Nanobody variants against a Bacillales anti-sigma factor antagonist

The site on this anti-sigma factor antagonist from Bacillales posed a problem of mixed chemistry. Its helices presented nonpolar side chains close to aspartates, serines and threonines, so a binder had to cover greasy surface while supplying partners for the polar groups it shielded from water. All structures and binding outcomes described here were computed, and none was measured in an experiment.

Target sequence: MNAIRKFTVYKQSNGKENIIYLSGELDLSAASELAAVLDSVVNQENQSLTLDLRELRYIDSTGIGMFVSVLKVRASMKAAFHIQHIPAKIQRLFDLTGVSRYFVNGNSPTANQRATERKEEII

Starting nanobody sequence: QLQLVESGGGLVQAGGSLRLSCTASGSGVIMGWFRQGPGKEREFVAYIDVITGGKYYADSVKGRFTISRDNAKNTLYLQMNSLKSEDTAVYYCAAFRIINYRLEPVWGKGTRVTVSS

Here is the predicted structure of the unmutated complex.
Amino acid sequence: MNAIRKFTVYKQSNGKENIIYLSGELDLSAASELAAVLDSVVNQENQSLTLDLRELRYIDSTGIGMFVSVLKVRASMKAAFHIQHIPAKIQRLFDLTGVSRYFVNGNSPTANQRATERKEEII
Amino acid sequence: QLQLVESGGGLVQAGGSLRLSCTASGSGVIMGWFRQGPGKEREFVAYIDVITGGKYYADSVKGRFTISRDNAKNTLYLQMNSLKSEDTAVYYCAAFRIINYRLEPVWGKGTRVTVSS
Repeated sequence: MNAIRKFTVYKQSNGKENIIYLSGELDLSAASELAAVLDSVVNQENQSLTLDLRELRYIDSTGIGMFVSVLKVRASMKAAFHIQHIPAKIQRLFDLTGVSRYFVNGNSPTANQRATERKEEII
Repeated sequence: QLQLVESGGGLVQAGGSLRLSCTASGSGVIMGWFRQGPGKEREFVAYIDVITGGKYYADSVKGRFTISRDNAKNTLYLQMNSLKSEDTAVYYCAAFRIINYRLEPVWGKGTRVTVSS
């Protein structure tokens, strides 16, 4: 029996990349579920990690903080981290909160490392 | 260490109002209020998204409680109006921080609110 859920997370892995699809509303109530999925992929330094936001309808500072924290962890390992398919309204939120530059420029380990250092002052 | 100190609790008549305060020595990504009634588990009341300013309420308190924050004083408030006996609880201030992509709460010691009929 399928239940309609406020937040869902789905992992797709092929041995070289991990793509995490986020759907619904990422807020305080979703944090533990997302963290559990991230536990399985964040430390896989030889595989890229991508968060896909195509079906994400809502994110708040909890979700943004988690993304920044993943960026910091991946940068410390010099491992690739990407965010893709950002919906327009979520992109505007990233712009307003000052995090959008880190995700656009954060595809390389060097760029992630710089963005991570700046974000520590905010969080 | 992040420290949270609540104040403003007390005894109040049903239908009355009370304002709780929480002074914090720092912040989280989420600042909020939780409560624990007699023999019950701790439950969510309200929170503020510190970065975006969004405010969120449990259904049981919508329209009666208002959360706000004074950034200059690093103080969180809960205005409680139209109080009911079921609002009787110890009210806890909380700050939630992100540590290694996990949400980590810090709790105050609580302030007791008793609503008499």

Every edit was made in the binder. Each mutant was compared with the parent sequence, meaning the best design up to that point.

1. The edit p.Ile30Leu changed a residue that only grazed target Thr62. Predicted binding was stronger, and the mutant became the parent sequence. Leu30 rested against target Leu28, suggesting that moving the side chain's branch point improved its reach to this nonpolar neighbor.

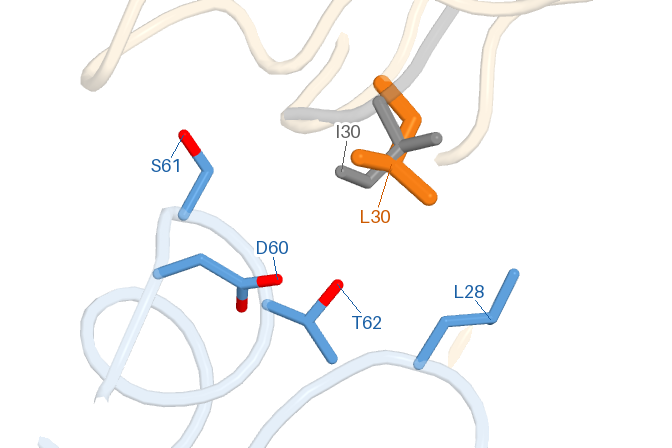
Close-up of p.Ile30Leu, with the old side chain in gray, the new one in orange and target Leu28, Asp60, Ser61 and Thr62 in blue. The close-ups each come from a single predicted structure, whose polar contacts are dashed; the description keeps to bonds found in a majority of the models.

2. In p.Leu30His/p.Ile99Asn, the leucine had lain against target Leu28 and the isoleucine had brushed target Ser69. Computed binding went down. His30 kept the Leu28 contact and hydrogen-bonded to target Thr62, while Asn99 stayed marginal and binder Val50 lost a backbone hydrogen bond to target Ser61. Desolvating more polar side chains may have cost more than the new bond returned.

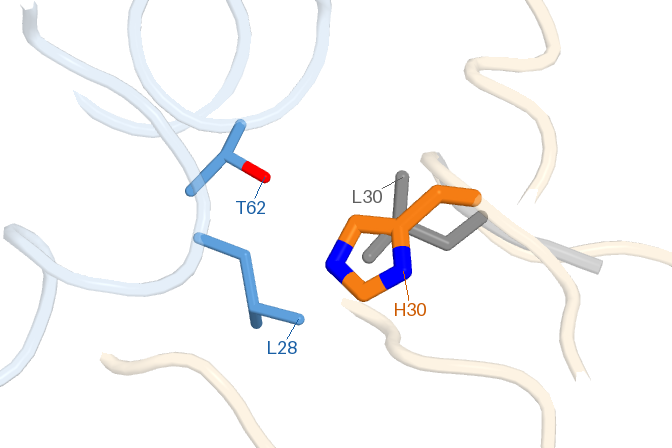
The edit p.Leu30His beside target Leu28 and Thr62.

3. The edit p.Thr52Lys replaced a threonine that sat against target Asp60. Predicted binding was weaker. Lys52 touched target Asp60 and Leu93 and hydrogen-bonded to the backbone of target Ile59, but formed no salt bridge, and binder Val50 lost its bond to target Ser61. Confining a flexible, charged side chain without pairing its charge was a plausible penalty.

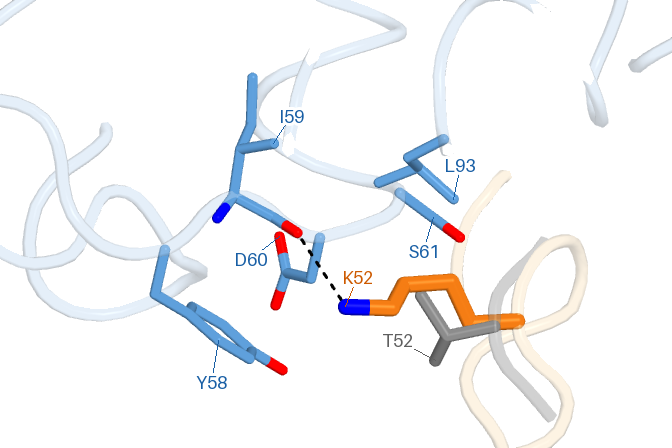
The edit p.Thr52Lys with target Tyr58, Ile59, Asp60, Ser61 and Leu93.

4. The mutant p.Ser27Trp/p.Val29Asn altered a serine with no stable target contact and a valine that touched target Ser61 and Ile123. Computed binding fell sharply. Trp27 found no steady partner, and Asn29 bonded to Ser61 through its backbone. Binder Val50 and Ile51 both lost backbone bonds to that serine, suggesting a disturbed local fit that could not be assigned to either edit alone.

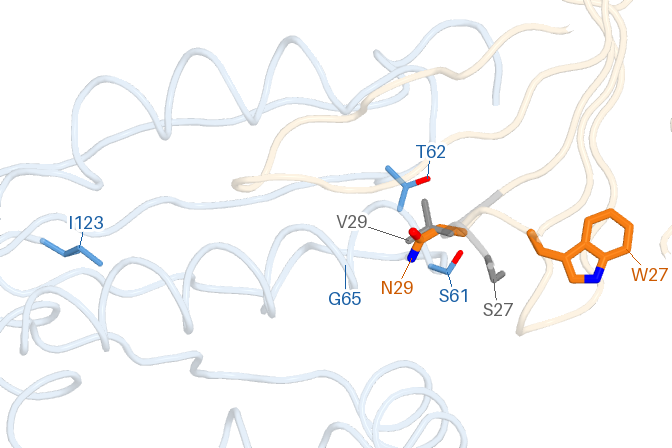
The edits p.Ser27Trp/p.Val29Asn with target Ser61, Thr62, Gly65 and Ile123.

5. With p.Lys55Thr, the residue replaced had no lasting contact with the target. Predicted binding was essentially unchanged, and the parent sequence was retained. Thr55 made no steady contact either. The bond from binder Val50 to target Ser61 disappeared here too, so its loss alone was a poor explanation for the earlier declines.

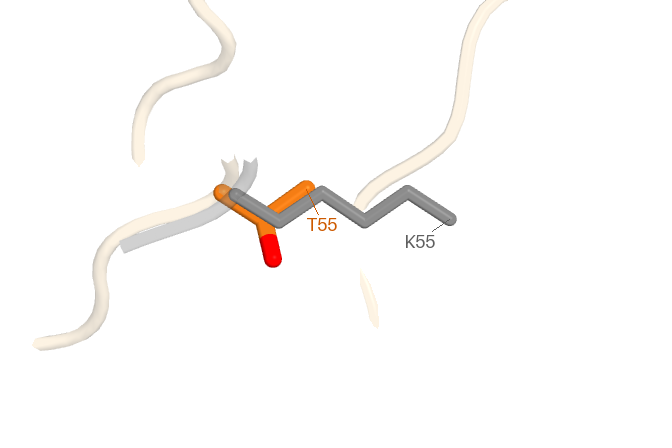
The edit p.Lys55Thr, with no target residue near enough to be drawn.

6. In p.Val29Ile/p.Leu103Pro, the valine had contacted target Ser61 and Ile123, and the leucine target Leu28 and Thr62. Computed binding went up, and both edits were carried forward. Pro103 kept the leucine's partners and added target Ala31, while binder Phe96 settled against Leu28. Ile29 only skimmed Ser61 and Thr62, and binder Val50 and Ile51 lost their backbone bonds to Ser61. Proline may have stiffened the loop in a favorable shape, although its share was not isolated.

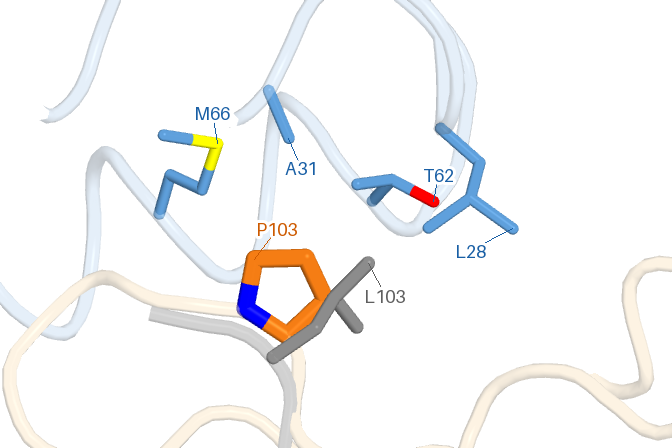
The edit p.Leu103Pro among target Leu28, Ala31, Thr62 and Met66.

7. The mutant p.Leu30Ile/p.Asn100Tyr changed the leucine on target Leu28 and an asparagine that scarcely reached target Ser69 and Val73. Predicted binding was stronger, making this the new parent sequence. Tyr100 lay against Val73 and hydrogen-bonded to target Asn43, whereas the restored Ile30 made only glancing contacts. A ring tipped with a hydroxyl seemed well suited to this mixed patch, though the gain belonged to the two edits together.

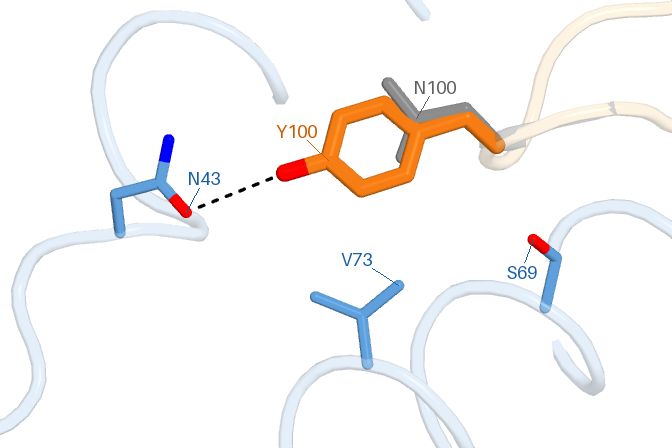
The edit p.Asn100Tyr with target Asn43, Ser69 and Val73.

8. Before p.Ile30Ala/p.Tyr100Arg, the isoleucine had grazed target Leu28, Asp60 and Thr62, and the tyrosine had engaged target Asn43 and Val73. The pair lowered computed binding. Arg100 kept both of the tyrosine's partners, but Ala30 had no steady contact, and binder Tyr47 traded its hydrogen bond to Asp60 for one to the Leu28 backbone. Lost bulk at position 30 or added flexibility at position 100 could have been responsible.

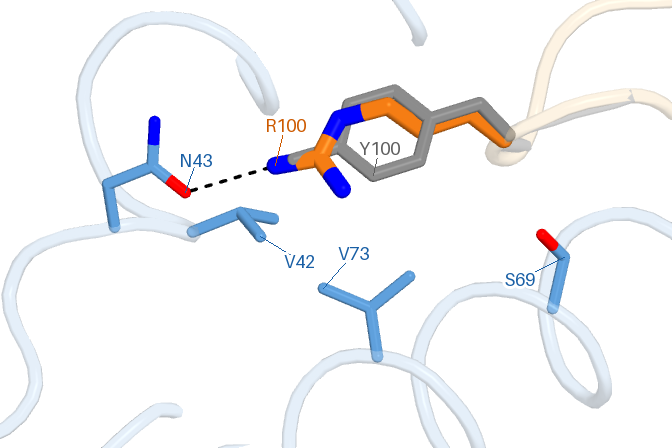
The edit p.Tyr100Arg near target Val42, Asn43, Ser69 and Val73.

9. The edit p.Tyr47Phe removed the hydroxyl from a residue that leaned on target Leu28 and hydrogen-bonded to target Asp60. Predicted binding weakened. Phe47 still met Leu28 but had nothing to donate to the carboxylate, which pointed fairly directly to a useful role for that hydrogen bond.

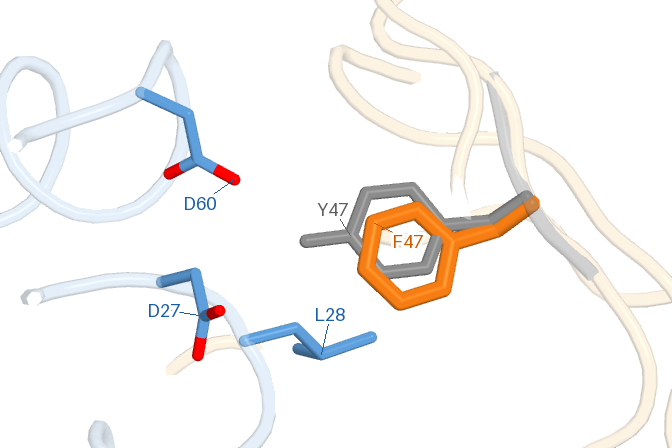
The edit p.Tyr47Phe beside target Asp27, Leu28 and Asp60.

10. The mutant p.Tyr47Thr/p.Asp49Ser changed the same tyrosine and an aspartate that lay near target Asp60 while bonding to the side chain and backbone of target Ser61. Computed binding dropped steeply. Ser49 preserved both bonds, but Thr47 hardly reached target Leu28 and made no bond to Asp60. Losing the ring along with its bond was the likelier cause.

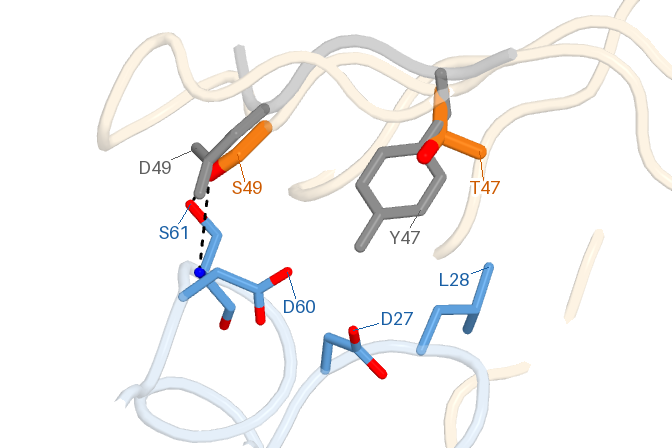
The edits p.Tyr47Thr/p.Asp49Ser with target Asp27, Leu28, Asp60 and Ser61.

11. In p.Ile51Met/p.Ile98Asn, the first isoleucine had touched target Ser61 and Ile123, and the second had covered target Gly65 and Met66. Predicted binding was much weaker. Met51 shifted to target Thr97, while Asn98 bonded to the Gly65 backbone and left Met66. Binder Tyr100 and Tyr101 also changed hydrogen-bond partners. An amide probably suited this nonpolar stretch of helix poorly, although the methionine may have contributed.

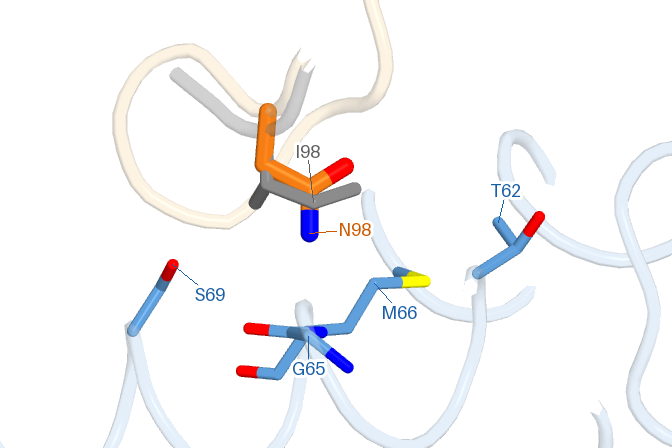
The edit p.Ile98Asn with target Thr62, Gly65, Met66 and Ser69.

12. The mutant p.Ile51Met/p.Tyr101Ala combined that methionine with an edit at a tyrosine lying among target Ala35, Leu38, Asp39, Val42 and Val70 and hydrogen-bonded to Asp39. Computed binding went far down. Ala101 retained only a backbone bond to target Ser69, and binder Tyr100 lost its bond to target Asn43. Met51 touched target Ser61 and Thr97. Vacating the ring's broad contact surface was the likely cost, though the methionine's effect remained unresolved.

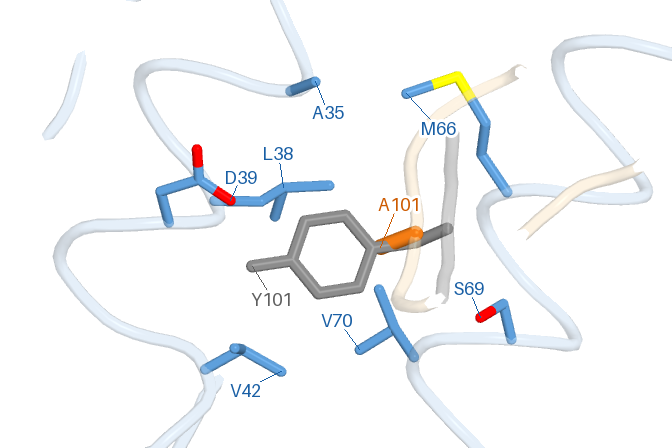
The edit p.Tyr101Ala among target Ala35, Leu38, Asp39, Val42, Ser69 and Val70.

13. The edits p.Ile51Leu/p.Ile98Val replaced the isoleucine on target Ser61 and Ile123 and the one on target Gly65 and Met66. The result was weaker predicted binding. Leu51 kept only Ser61, Val98 kept only Gly65, and binder Tyr56 no longer rested on target Tyr58. Since both replacements were nonpolar, shape and reach apparently mattered at one or both positions.

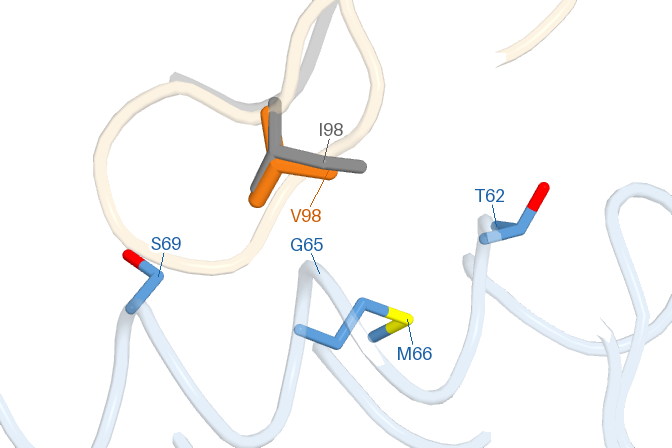
The edit p.Ile98Val near target Thr62, Gly65, Met66 and Ser69.

14. In p.Ile30Asp/p.Arg102Tyr, the isoleucine had lightly touched target Leu28, Asp60 and Thr62, while the arginine had lain on target Ala35 and formed a salt bridge with target Asp39. Computed binding fell greatly. The mutant could not be placed reliably on the target, so its contacts were unknown. Adding an acid near Asp60 while removing the countercharge for Asp39 was a possible explanation.

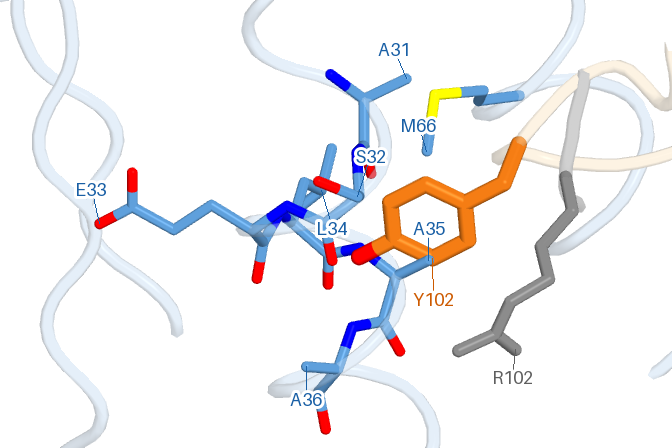
The edit p.Arg102Tyr, laid onto the pose of the parent sequence, with target Ala31, Ser32, Glu33, Ala35, Ala36 and Met66.

15. The edit p.Phe96Leu exchanged an aromatic ring that rested on target Leu28. Predicted binding became much weaker. Leu96 still touched Leu28, but binder Tyr47 lost its hold on target Leu28 and Asp60, and binder Tyr56 lost its packing against target Tyr58. The phenylalanine therefore appeared to support the surrounding interface as well as making its own contact.

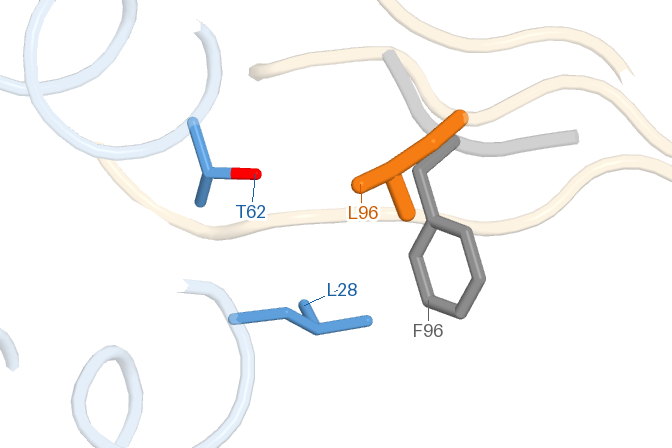
The edit p.Phe96Leu beside target Leu28 and Thr62.

16. The mutant p.Tyr100Arg/p.Arg102Tyr swapped the tyrosine at target Asn43 and Val73 with the arginine at target Ala35 and Asp39. Computed binding declined. Arg100 touched Val73 without bonding to Asn43, and Tyr102 kept Ala35 but offered Asp39 a neutral hydrogen bond in place of the salt bridge. With composition unchanged, the placement of ring and charge seemed to be what counted.

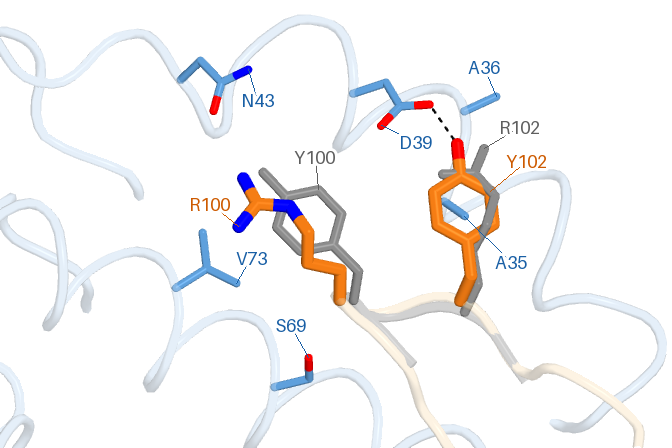
The edits p.Tyr100Arg/p.Arg102Tyr with target Ala35, Asp39, Asn43 and Val73.

17. The edits p.Phe96Gly/p.Tyr101Phe changed the ring on target Leu28 and the tyrosine bonded to target Asp39 beside Leu38, Val42 and Val70. Predicted binding was far weaker. No dependable model of the complex emerged, so contacts could not explain the result. Removing the side chain at position 96 may have been enough, given the outcome with leucine, and the value of the Tyr101 hydroxyl stayed uncertain.

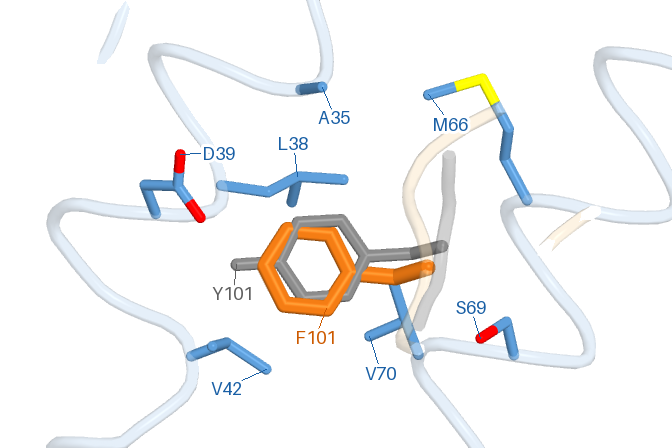
The edit p.Tyr101Phe with target Ala35, Leu38, Asp39, Val42 and Val70.

18. The edit p.Asp49Asn neutralized the aspartate that bonded to target Ser61 close to the like charge of target Asp60. Computed binding went down sharply. Asn49 hydrogen-bonded to both of those side chains but lost the bond to the Ser61 backbone. Accepting that backbone bond apparently mattered more than relieving charge repulsion.

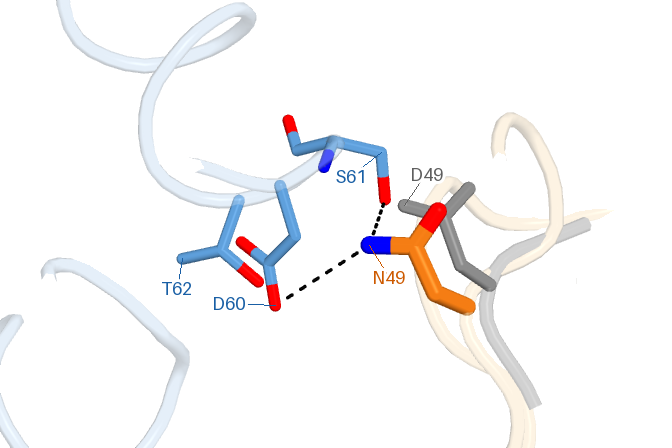
The edit p.Asp49Asn beside target Asp60, Ser61 and Thr62.

19. In p.Asp49Ser/p.Tyr56Leu, the aspartate had held target Ser61, and the tyrosine had both touched and hydrogen-bonded to target Tyr58. Predicted binding stayed about level, and the parent sequence was kept. Ser49 bonded to the side chain and backbone of Ser61, Leu56 moved to target Asp27, and binder Val50 regained its bond to Ser61. This fitted the idea that position 49 needed the right bonding geometry more than a charge, although the two edits could have offset each other.

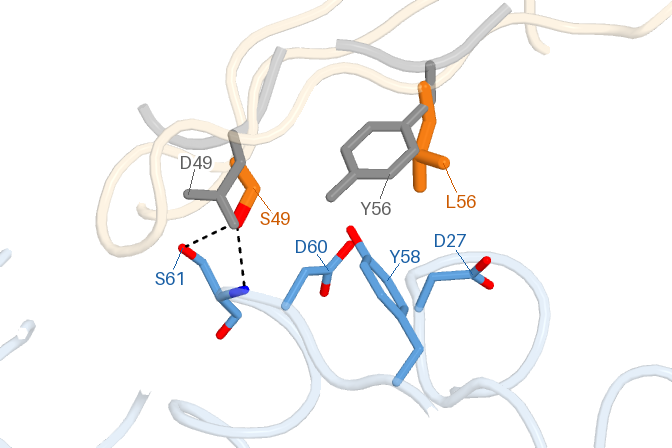
The edits p.Asp49Ser/p.Tyr56Leu with target Asp27, Tyr58, Asp60 and Ser61.

The best design overall was mutant 7, whose predicted binding was far stronger than that of the starting nanobody. It carried p.Val29Ile/p.Asn100Tyr/p.Leu103Pro, position 30 having returned to isoleucine.

Final sequence: QLQLVESGGGLVQAGGSLRLSCTASGSGIIMGWFRQGPGKEREFVAYIDVITGGKYYADSVKGRFTISRDNAKNTLYLQMNSLKSEDTAVYYCAAFRIIYYRPEPVWGKGTRVTVSS

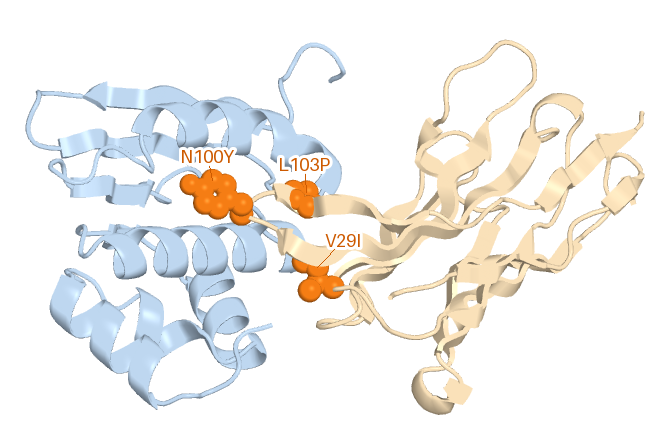
The whole final complex, with the target in pale blue, the binder in pale orange and the side chains that differ from the start as orange spheres.

Around target Leu28, the predictions favored aromatic binder residues: phenylalanine at 96 and tyrosine at 47, whose hydroxyl also reached target Asp60. At binder position 49 they favored a short side chain able to bond to the backbone of target Ser61, either aspartate or, at least alongside binder Leu56, serine.

Along the target's helices, where the evidence came from paired edits, the preferred binder had isoleucine at 98 over target Gly65 and Met66, and tyrosine at 100 spanning target Asn43 and Val73. It also had tyrosine at 101 against target Leu38, Val42 and Val70, arginine at 102 paired with target Asp39, and proline at 103 by target Ala31. Isoleucines at binder positions 29 and 51 and a branched nonpolar residue at 30 completed the favored set, while position 55 tolerated change. The predictions argued against shrinking the aromatic anchors, putting polar groups at the nonpolar contacts, moving the arginine away from target Asp39, or using asparagine to neutralize binder Asp49.